# Exploring a nanobody interface with ribosomal protein uL23

The nanobody covers a surface of uL23, a large ribosomal subunit protein from Chloroflexota, where aromatic and aliphatic side chains from short helices lie beside loops near both ends of the chain. All structures and effects on binding described here come from computation, not laboratory tests.

Target sequence: MNPYQVVIRPIITEKSAIAAEQGQYTFLVDERANKVEIAEAVSYIFDVDVIKVRVQNRSPKFGRWGRKRVKRQSAQKKAIVTLPAGQRIEAFEGV

Starting nanobody: QVQLQESGGGLVQAGGSLRLSCAASGSISSIYVMGWYRQAPGKQRELVAAINSSGRAMYANSVKGRFTISRDNAANTVYLQMNSLKPEDTAVYYCNVPALLGSGPLQYYWGQGTQVTVSS

Folding the sequences together gives this model.
């Protein structure tokens, strides 16, 4: 899987901006991408070293009764990558 | 805005060569990667080659050894030297640039495309 297909976009929120100060950067990634592919893609695109990748699959949220498919949030794969001290990704700093 | 200006496409006989170029202009803070995609009729757009800001290149398996990507960081321009062209290389070739504009989020910009036609 090529890097352009793996990394969809940065996720920039108050929470992720705080994490970026600790060297942890959050991306929306392709559902099919594994941790190795995610690390290689981020390393290639941003020219950085990646120490660790943590992934989160978001489950669809149900209404208060839990049985309706009315609110389908599609499954989204979120990746949190950790960089060594002294390396950073400027996309998160310009917020 | 980022403006992408592609050039170098055309008609060539099998075994021939073409050189594509793409110049990026506008209010650009950072360009991380410059790349080329292609789309043949009835097919999905596929990556051909890409090159990051440090000059590290990657290629689709179908073009390795025949195509060479390079970039001129001072001119924000990417080149694709296409040698030993085959009829299956016939497609519209698109330039792609993920770039930052000021303090905004990373955006993916696409050129309008340039036609490459390889006759047998």
């Amino acid at each position: 899987m090529n890097p352009y297909q793996v990394v969809i976009r940065p996720i920039i929120t108050e929470k992720s901006a705080i994490a970026a100060e600790q060297g942890q950067y959050t991306f929306l990634v392709d559902e099919r991408a594994n941790k190795v592919e995610i690390a290689e893609a981020v390393s290639y695109i941003f020219d950085v070293d990646v120490i660790k990748v943590r992934v989160q699959n978001r489950s669809p949220k149900f209404g208060r009764w839990g049985r309706k498919r009315v609110k389908r949030q599609s499954a989204q794969k979120k990746a949190i990558v950790t960089l060594p001290a002294g390396q950073r990704i400027e996309a998160f700093e310009g917020v | 805005q980022v403006q992408l200006q592609e050039s170098g496409g055309g008609l060539v006989q099998a075994g021939g060569s073409l050189r594509l170029s793409c110049a990026a202009s506008g209010s650009i803070s950072s360009i991380y990667v410059m790349g080329w995609y292609r789309q043949a009729p009835g097919k999905q757009r596929e990556l051909v080659a890409a090159i990051n800001s440090s000059g590290r290149a990657m290629y689709a398996n179908s073009v390795k050894g025949r195509f060479t990507i390079s970039r001129d960081n001072a001119a924000n321009t990417v080149y694709l030297q296409m040698n030993s062209l085959k009829p299956e290389d016939t497609a519209v070739y698109y330039c792609n640039v993920p770039a930052l504009l000021g303090s905004g989020p990373l955006q993916y910009y696409w050129g309008q495309g340039t036609q490459v036609t390889v006759s047998s």

Numbering is sequential along each chain and follows no antibody scheme. Substitutions are always in the nanobody, and each variant is compared with the baseline, the best design so far.

## M58L

M58 in CDR2 rests against target P3 and Y44. What is the expected binding outcome of M58L?

Result: Probably unchanged binding, so the baseline stays. Leucine keeps the same partners, suggesting that either hydrophobic side chain serves.

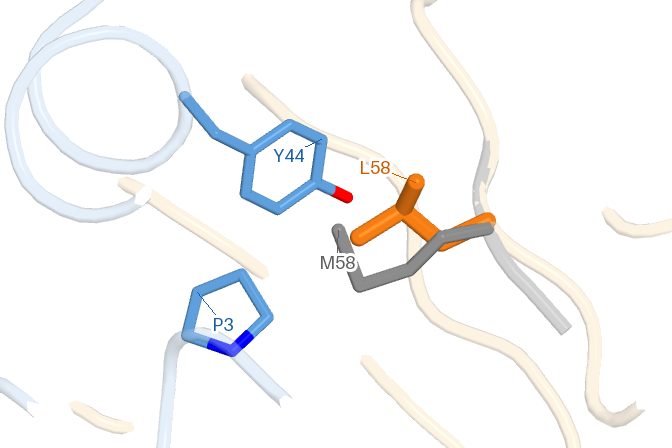
M58L beside target P3 and Y44, with the old side chain gray, the new one orange and target residues blue. Only one of the repeated predictions is pictured each time, with dashes for its possible hydrogen bonds; the description keeps to bonds found in a majority of the models.

## Y32G

Y32 in CDR1 lies against target I45 and F46. Does Y32G weaken binding?

Result: Yes, it is predicted to. The variant has no reliable placement on the target and is dropped. Glycine probably leaves this hydrophobic patch uncovered and loosens the loop.

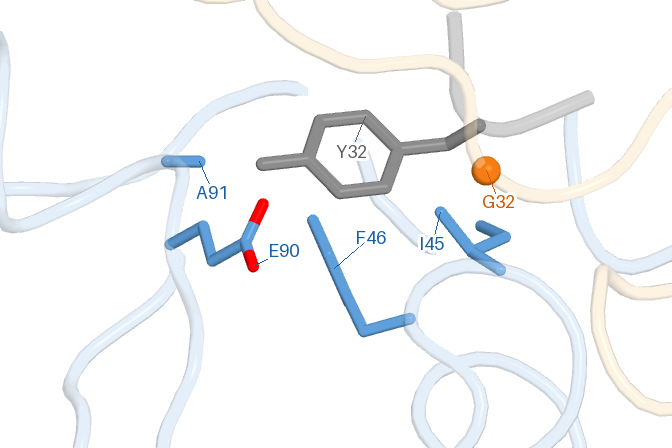
Y32G near target I45, F46, E90 and A91.

## L100R

L100 in CDR3 contacts target E90 and A91. How does L100R change predicted affinity?

Result: It probably lowers it, and is discarded. The binding mode becomes uncertain. Arginine could in principle pair with the glutamate, but leucine's nonpolar contact may matter more.

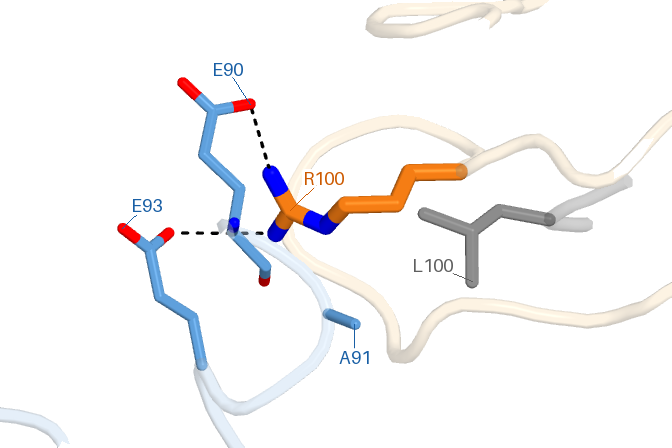
L100R near target E90, A91 and E93.

## I51F

I51 in CDR2 forms a backbone hydrogen bond with target Y44. Can I51F be regarded as beneficial?

Result: No, it is predicted to be detrimental and is rejected. No dependable complex emerges. Since the original bond uses the backbone, the ring may act indirectly by crowding the loop.

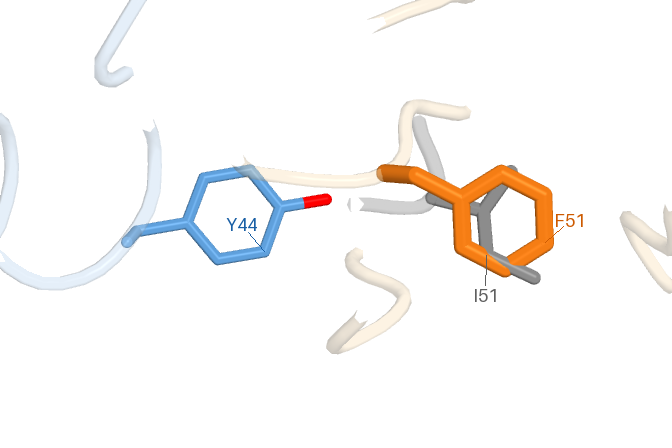
I51F near target Y44, with the variant laid onto the earlier design's pose.

## A57T

A57 in CDR2 only grazes target Y44. What is the expected outcome of A57T?

Result: Probably unchanged binding, leaving the baseline in place. Threonine makes no lasting target contact, so this position seems peripheral.

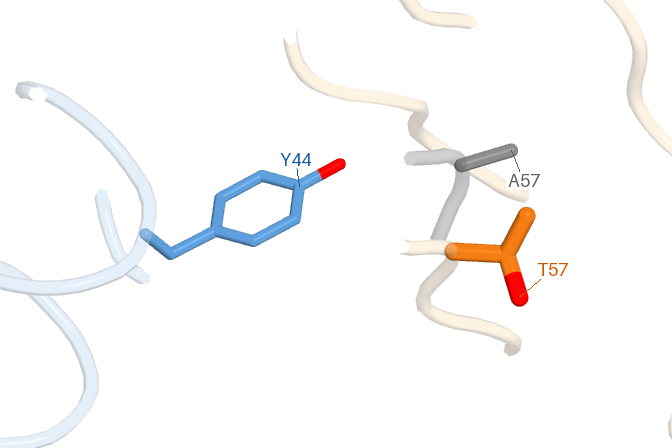
A57T near target Y44.

## Y32R/I51K/A57V/P98K

Y32 covers target I45 and F46, I51 and A57 adjoin target Y44, and P98 in CDR3 meets target Y4. Does this combination weaken binding?

Result: Yes, according to the prediction, and it is dropped. The nanobody's position becomes unclear. Adding positive charges around a largely hydrophobic interface may be costly, but no single substitution can be blamed.

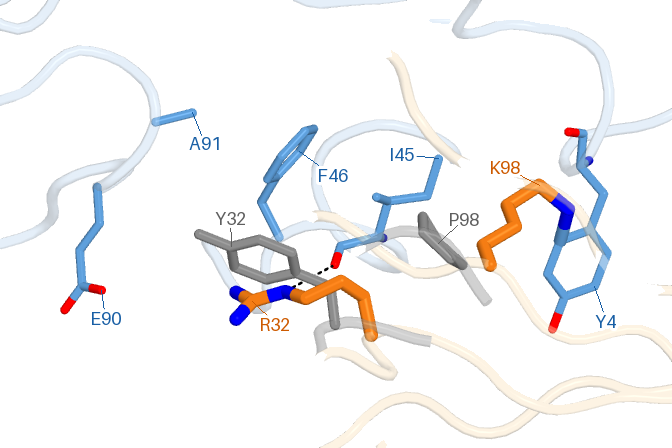
Y32R and P98K near target Y4, I45, F46, E90 and A91.

## N52M

N52 in CDR2 sits against target Y44, hydrogen bonding to it through both backbone and side chain. How does N52M change affinity?

Result: It is predicted to lower it, so asparagine stays. The variant finds no convincing fit. Methionine cannot reproduce the amide's bond to the target backbone, a likely cause.

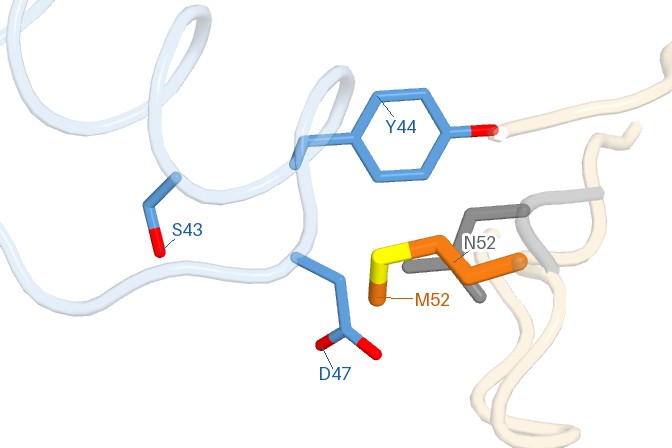
N52M near target S43, Y44 and D47.

## P98L

P98 leans on target Y4. Can P98L be regarded as beneficial?

Result: Yes, it is predicted to help and becomes the baseline. L98 contacts target I45 instead, and nanobody Y108 gains a hydrogen bond to the backbone of target Y4. Meanwhile, Y32 loses target I45 and L100 loses target A91. Leucine may reach the hydrophobic patch better while freeing the backbone from proline's constraint.

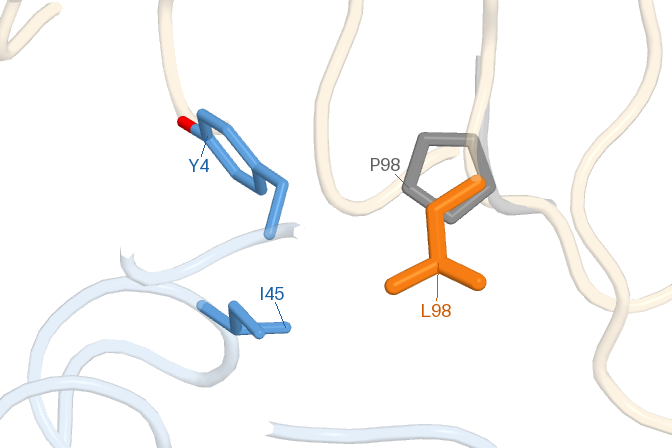
P98L beside target Y4 and I45.

## I51M

In this baseline, I51 only brushes target Y44. What is the expected outcome of I51M?

Result: Probably unchanged binding, and isoleucine remains. Methionine makes the same faint contact, and its flexible chain may fit where a rigid ring does not.

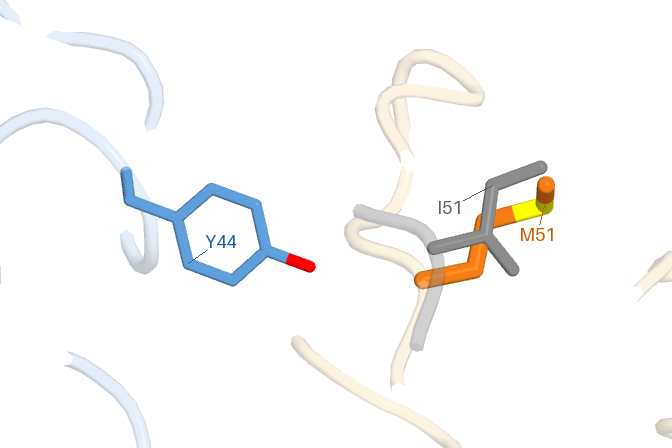
I51M near target Y44.

## S30K

S30 in CDR1 has marginal contact with target E90. Does S30K weaken binding?

Result: No, predicted binding looks unaffected, and the baseline stands. Lysine also only skims E90, apparently gaining little from the opposite charge. L100 regains target A91, while nanobody A50 loses its backbone hydrogen bond to target Y44.

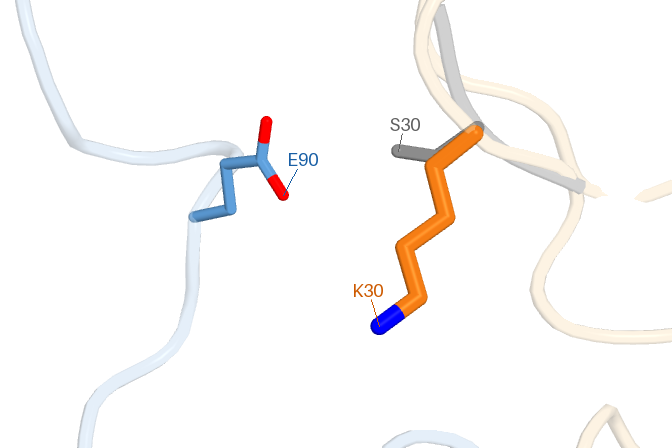
S30K near target E90.

## S30R/R56K/M58L/P105N

S30 borders target E90, while R56 in CDR2 lies along target Y44 and bonds to it through the backbone. M58 contacts target P3 and Y44, and P105 in CDR3 has no regular partner. How does this set change affinity?

Result: It is predicted to raise it, and all four substitutions enter the baseline. Their own contacts are essentially unchanged. Elsewhere, L98 gains target F46 and L100 gains target E90 and A91, while Y108 loses its bond to target Y4. CDR3 may settle better, but the responsible substitution is unknown; M58L alone made little difference earlier.

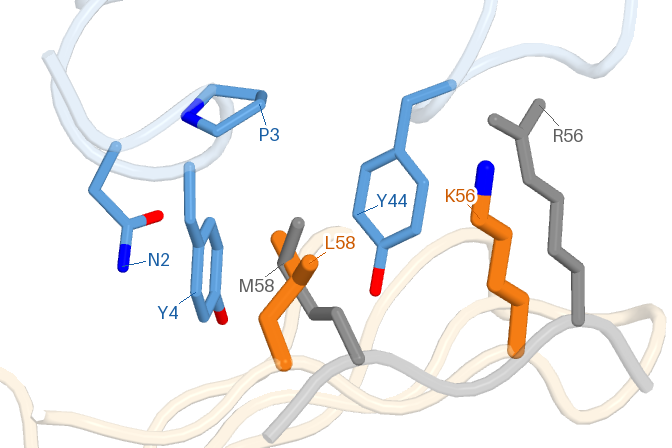
M58L and R56K near target N2, P3, Y4 and Y44.

## V33A/G35D/L100M/L106F

In CDR1, V33 touches target Y4 and G35 has no consistent contact. In CDR3, L100 meets target E90 and A91, and L106 meets target P10, F46 and A91. Can this combination be regarded as beneficial?

Result: No, it is predicted to be strongly detrimental and is discarded. No trustworthy arrangement remains. Reshaped hydrophobic contacts or a poorly accommodated aspartate could be responsible, but their effects cannot be separated.

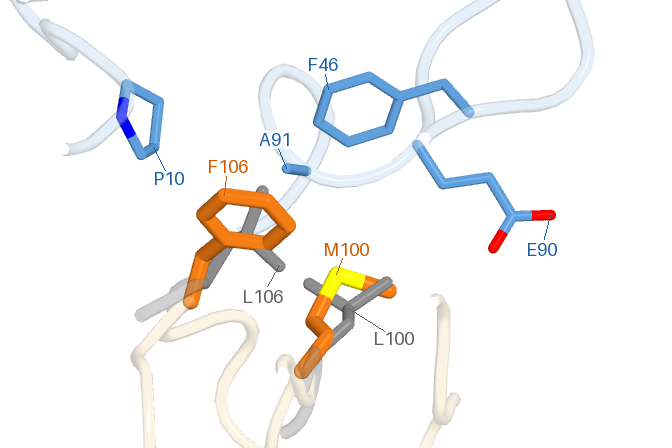
L106F and L100M near target P10, F46, E90 and A91.

## I51F on the current baseline

I51 still lies at the fringe of target Y44. What is the expected outcome of I51F here?

Result: Probably greatly diminished binding, so it is rejected. The placement is again unreliable. Such faint target contact does not explain the loss, which may reflect crowding within the nanobody.

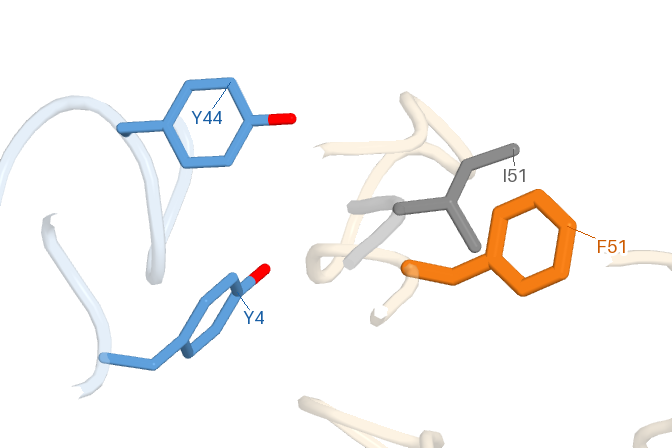
I51F near target Y4 and Y44.

## I51L

The same I51 makes only glancing contact with target Y44. Does I51L weaken binding?

Result: No, modelled binding looks unaffected, and the baseline is retained. Leucine touches Y44 just as lightly, while V33 gains target Y44 and L98 loses target F46. The position seems to accept uncharged, nonaromatic chains of similar size.

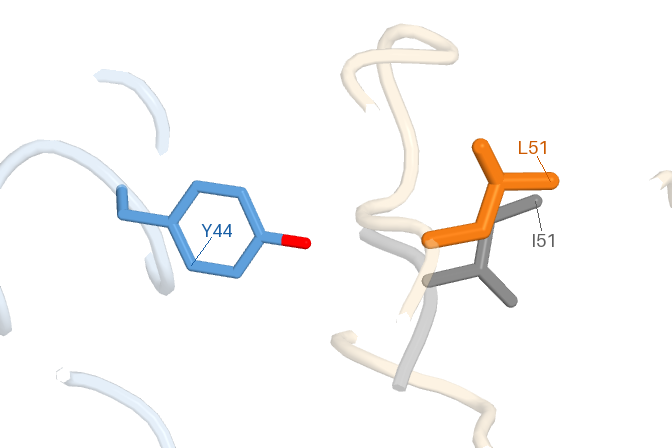
I51L near target Y44.

## L58I

L58 rests on target P3 and Y44. How does L58I change predicted affinity?

Result: It probably leaves it unchanged, so leucine stays. Isoleucine keeps both partners, and V33 picks up target Y44. Hydrophobic character appears to matter more here than branching.

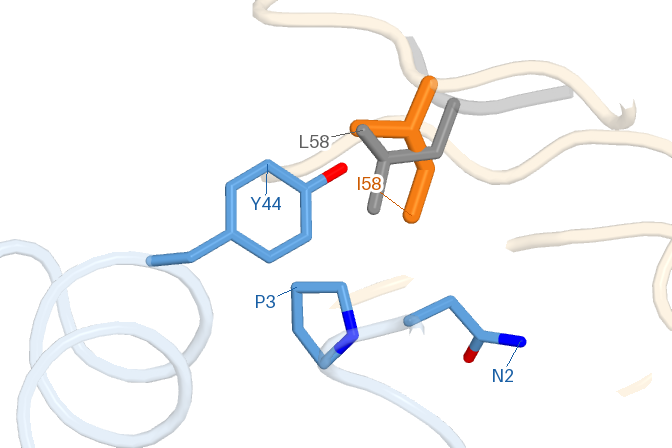
L58I near target N2, P3 and Y44.

## S103P

S103 in CDR3 just reaches target V95. Can S103P be regarded as beneficial?

Result: Yes, it is predicted to be strongly beneficial and is adopted. P103 nestles against target G94 and V95, and nanobody G104 forms a backbone-to-backbone hydrogen bond with target A91. V33 gains target Y44 and Y108 recovers its bond to the backbone of target Y4, although L98 loses target F46. Proline probably offers a nonpolar surface to the target's tail while holding the loop in a suitable shape.

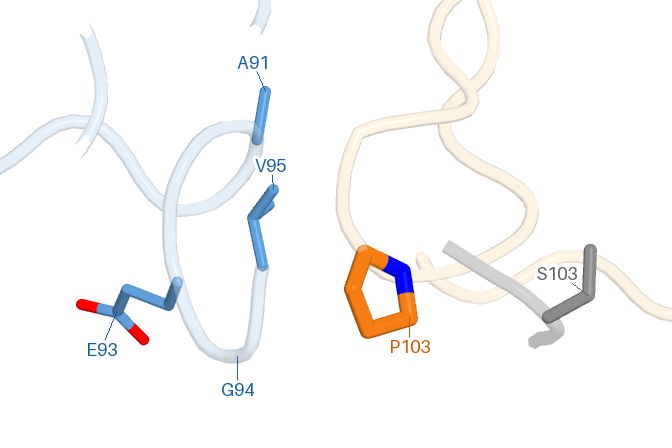
S103P near target A91, E93, G94 and V95, with the old binder laid onto the new pose.

## The resulting design

The best design carries S30R/R56K/M58L/P98L/S103P/P105N. It is predicted to bind far better than the start, with moderate confidence in its interface.

Final nanobody: QVQLQESGGGLVQAGGSLRLSCAASGSISRIYVMGWYRQAPGKQRELVAAINSSGKALYANSVKGRFTISRDNAANTVYLQMNSLKPEDTAVYYCNVLALLGPGNLQYYWGQGTQVTVSS

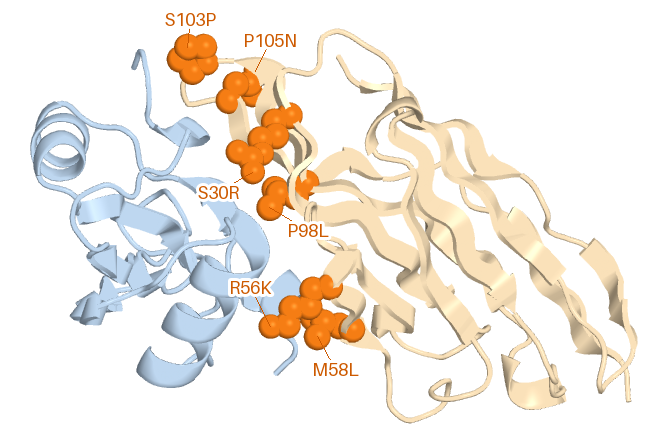
The final complex, with the target pale blue, the binder pale orange and side chains that differ from the start as orange spheres.

## What the predictions favor

The predictions favor a binder that surrounds target Y4 and Y44. Nanobody V33, Y37, L47, A50 and Y108 provide nonpolar and aromatic contact with Y4, while N96 hydrogen bonds to it. Target Y44 suits the polar amide of N52, with methionine, leucine or isoleucine at nanobody position 58.

Target I45 and F46 appear to need hydrophobic cover, supplied by nanobody Y32, with L106 also meeting F46. Leucine is preferred to proline at nanobody position 98, although it keeps no steady contact in the final model. Along the target's tail, the favored arrangement places L100 against E90 and A91, and P103 against G94 and V95. Nanobody R30 forms a salt bridge with target E90 in the final model, but its individual value is untested.

In the nanobody, the predictions argue against glycine at 32, phenylalanine at 51, methionine at 52 and arginine at 100. They also caution against adding several positive charges around the hydrophobic contacts, or reshaping several of those contacts at once.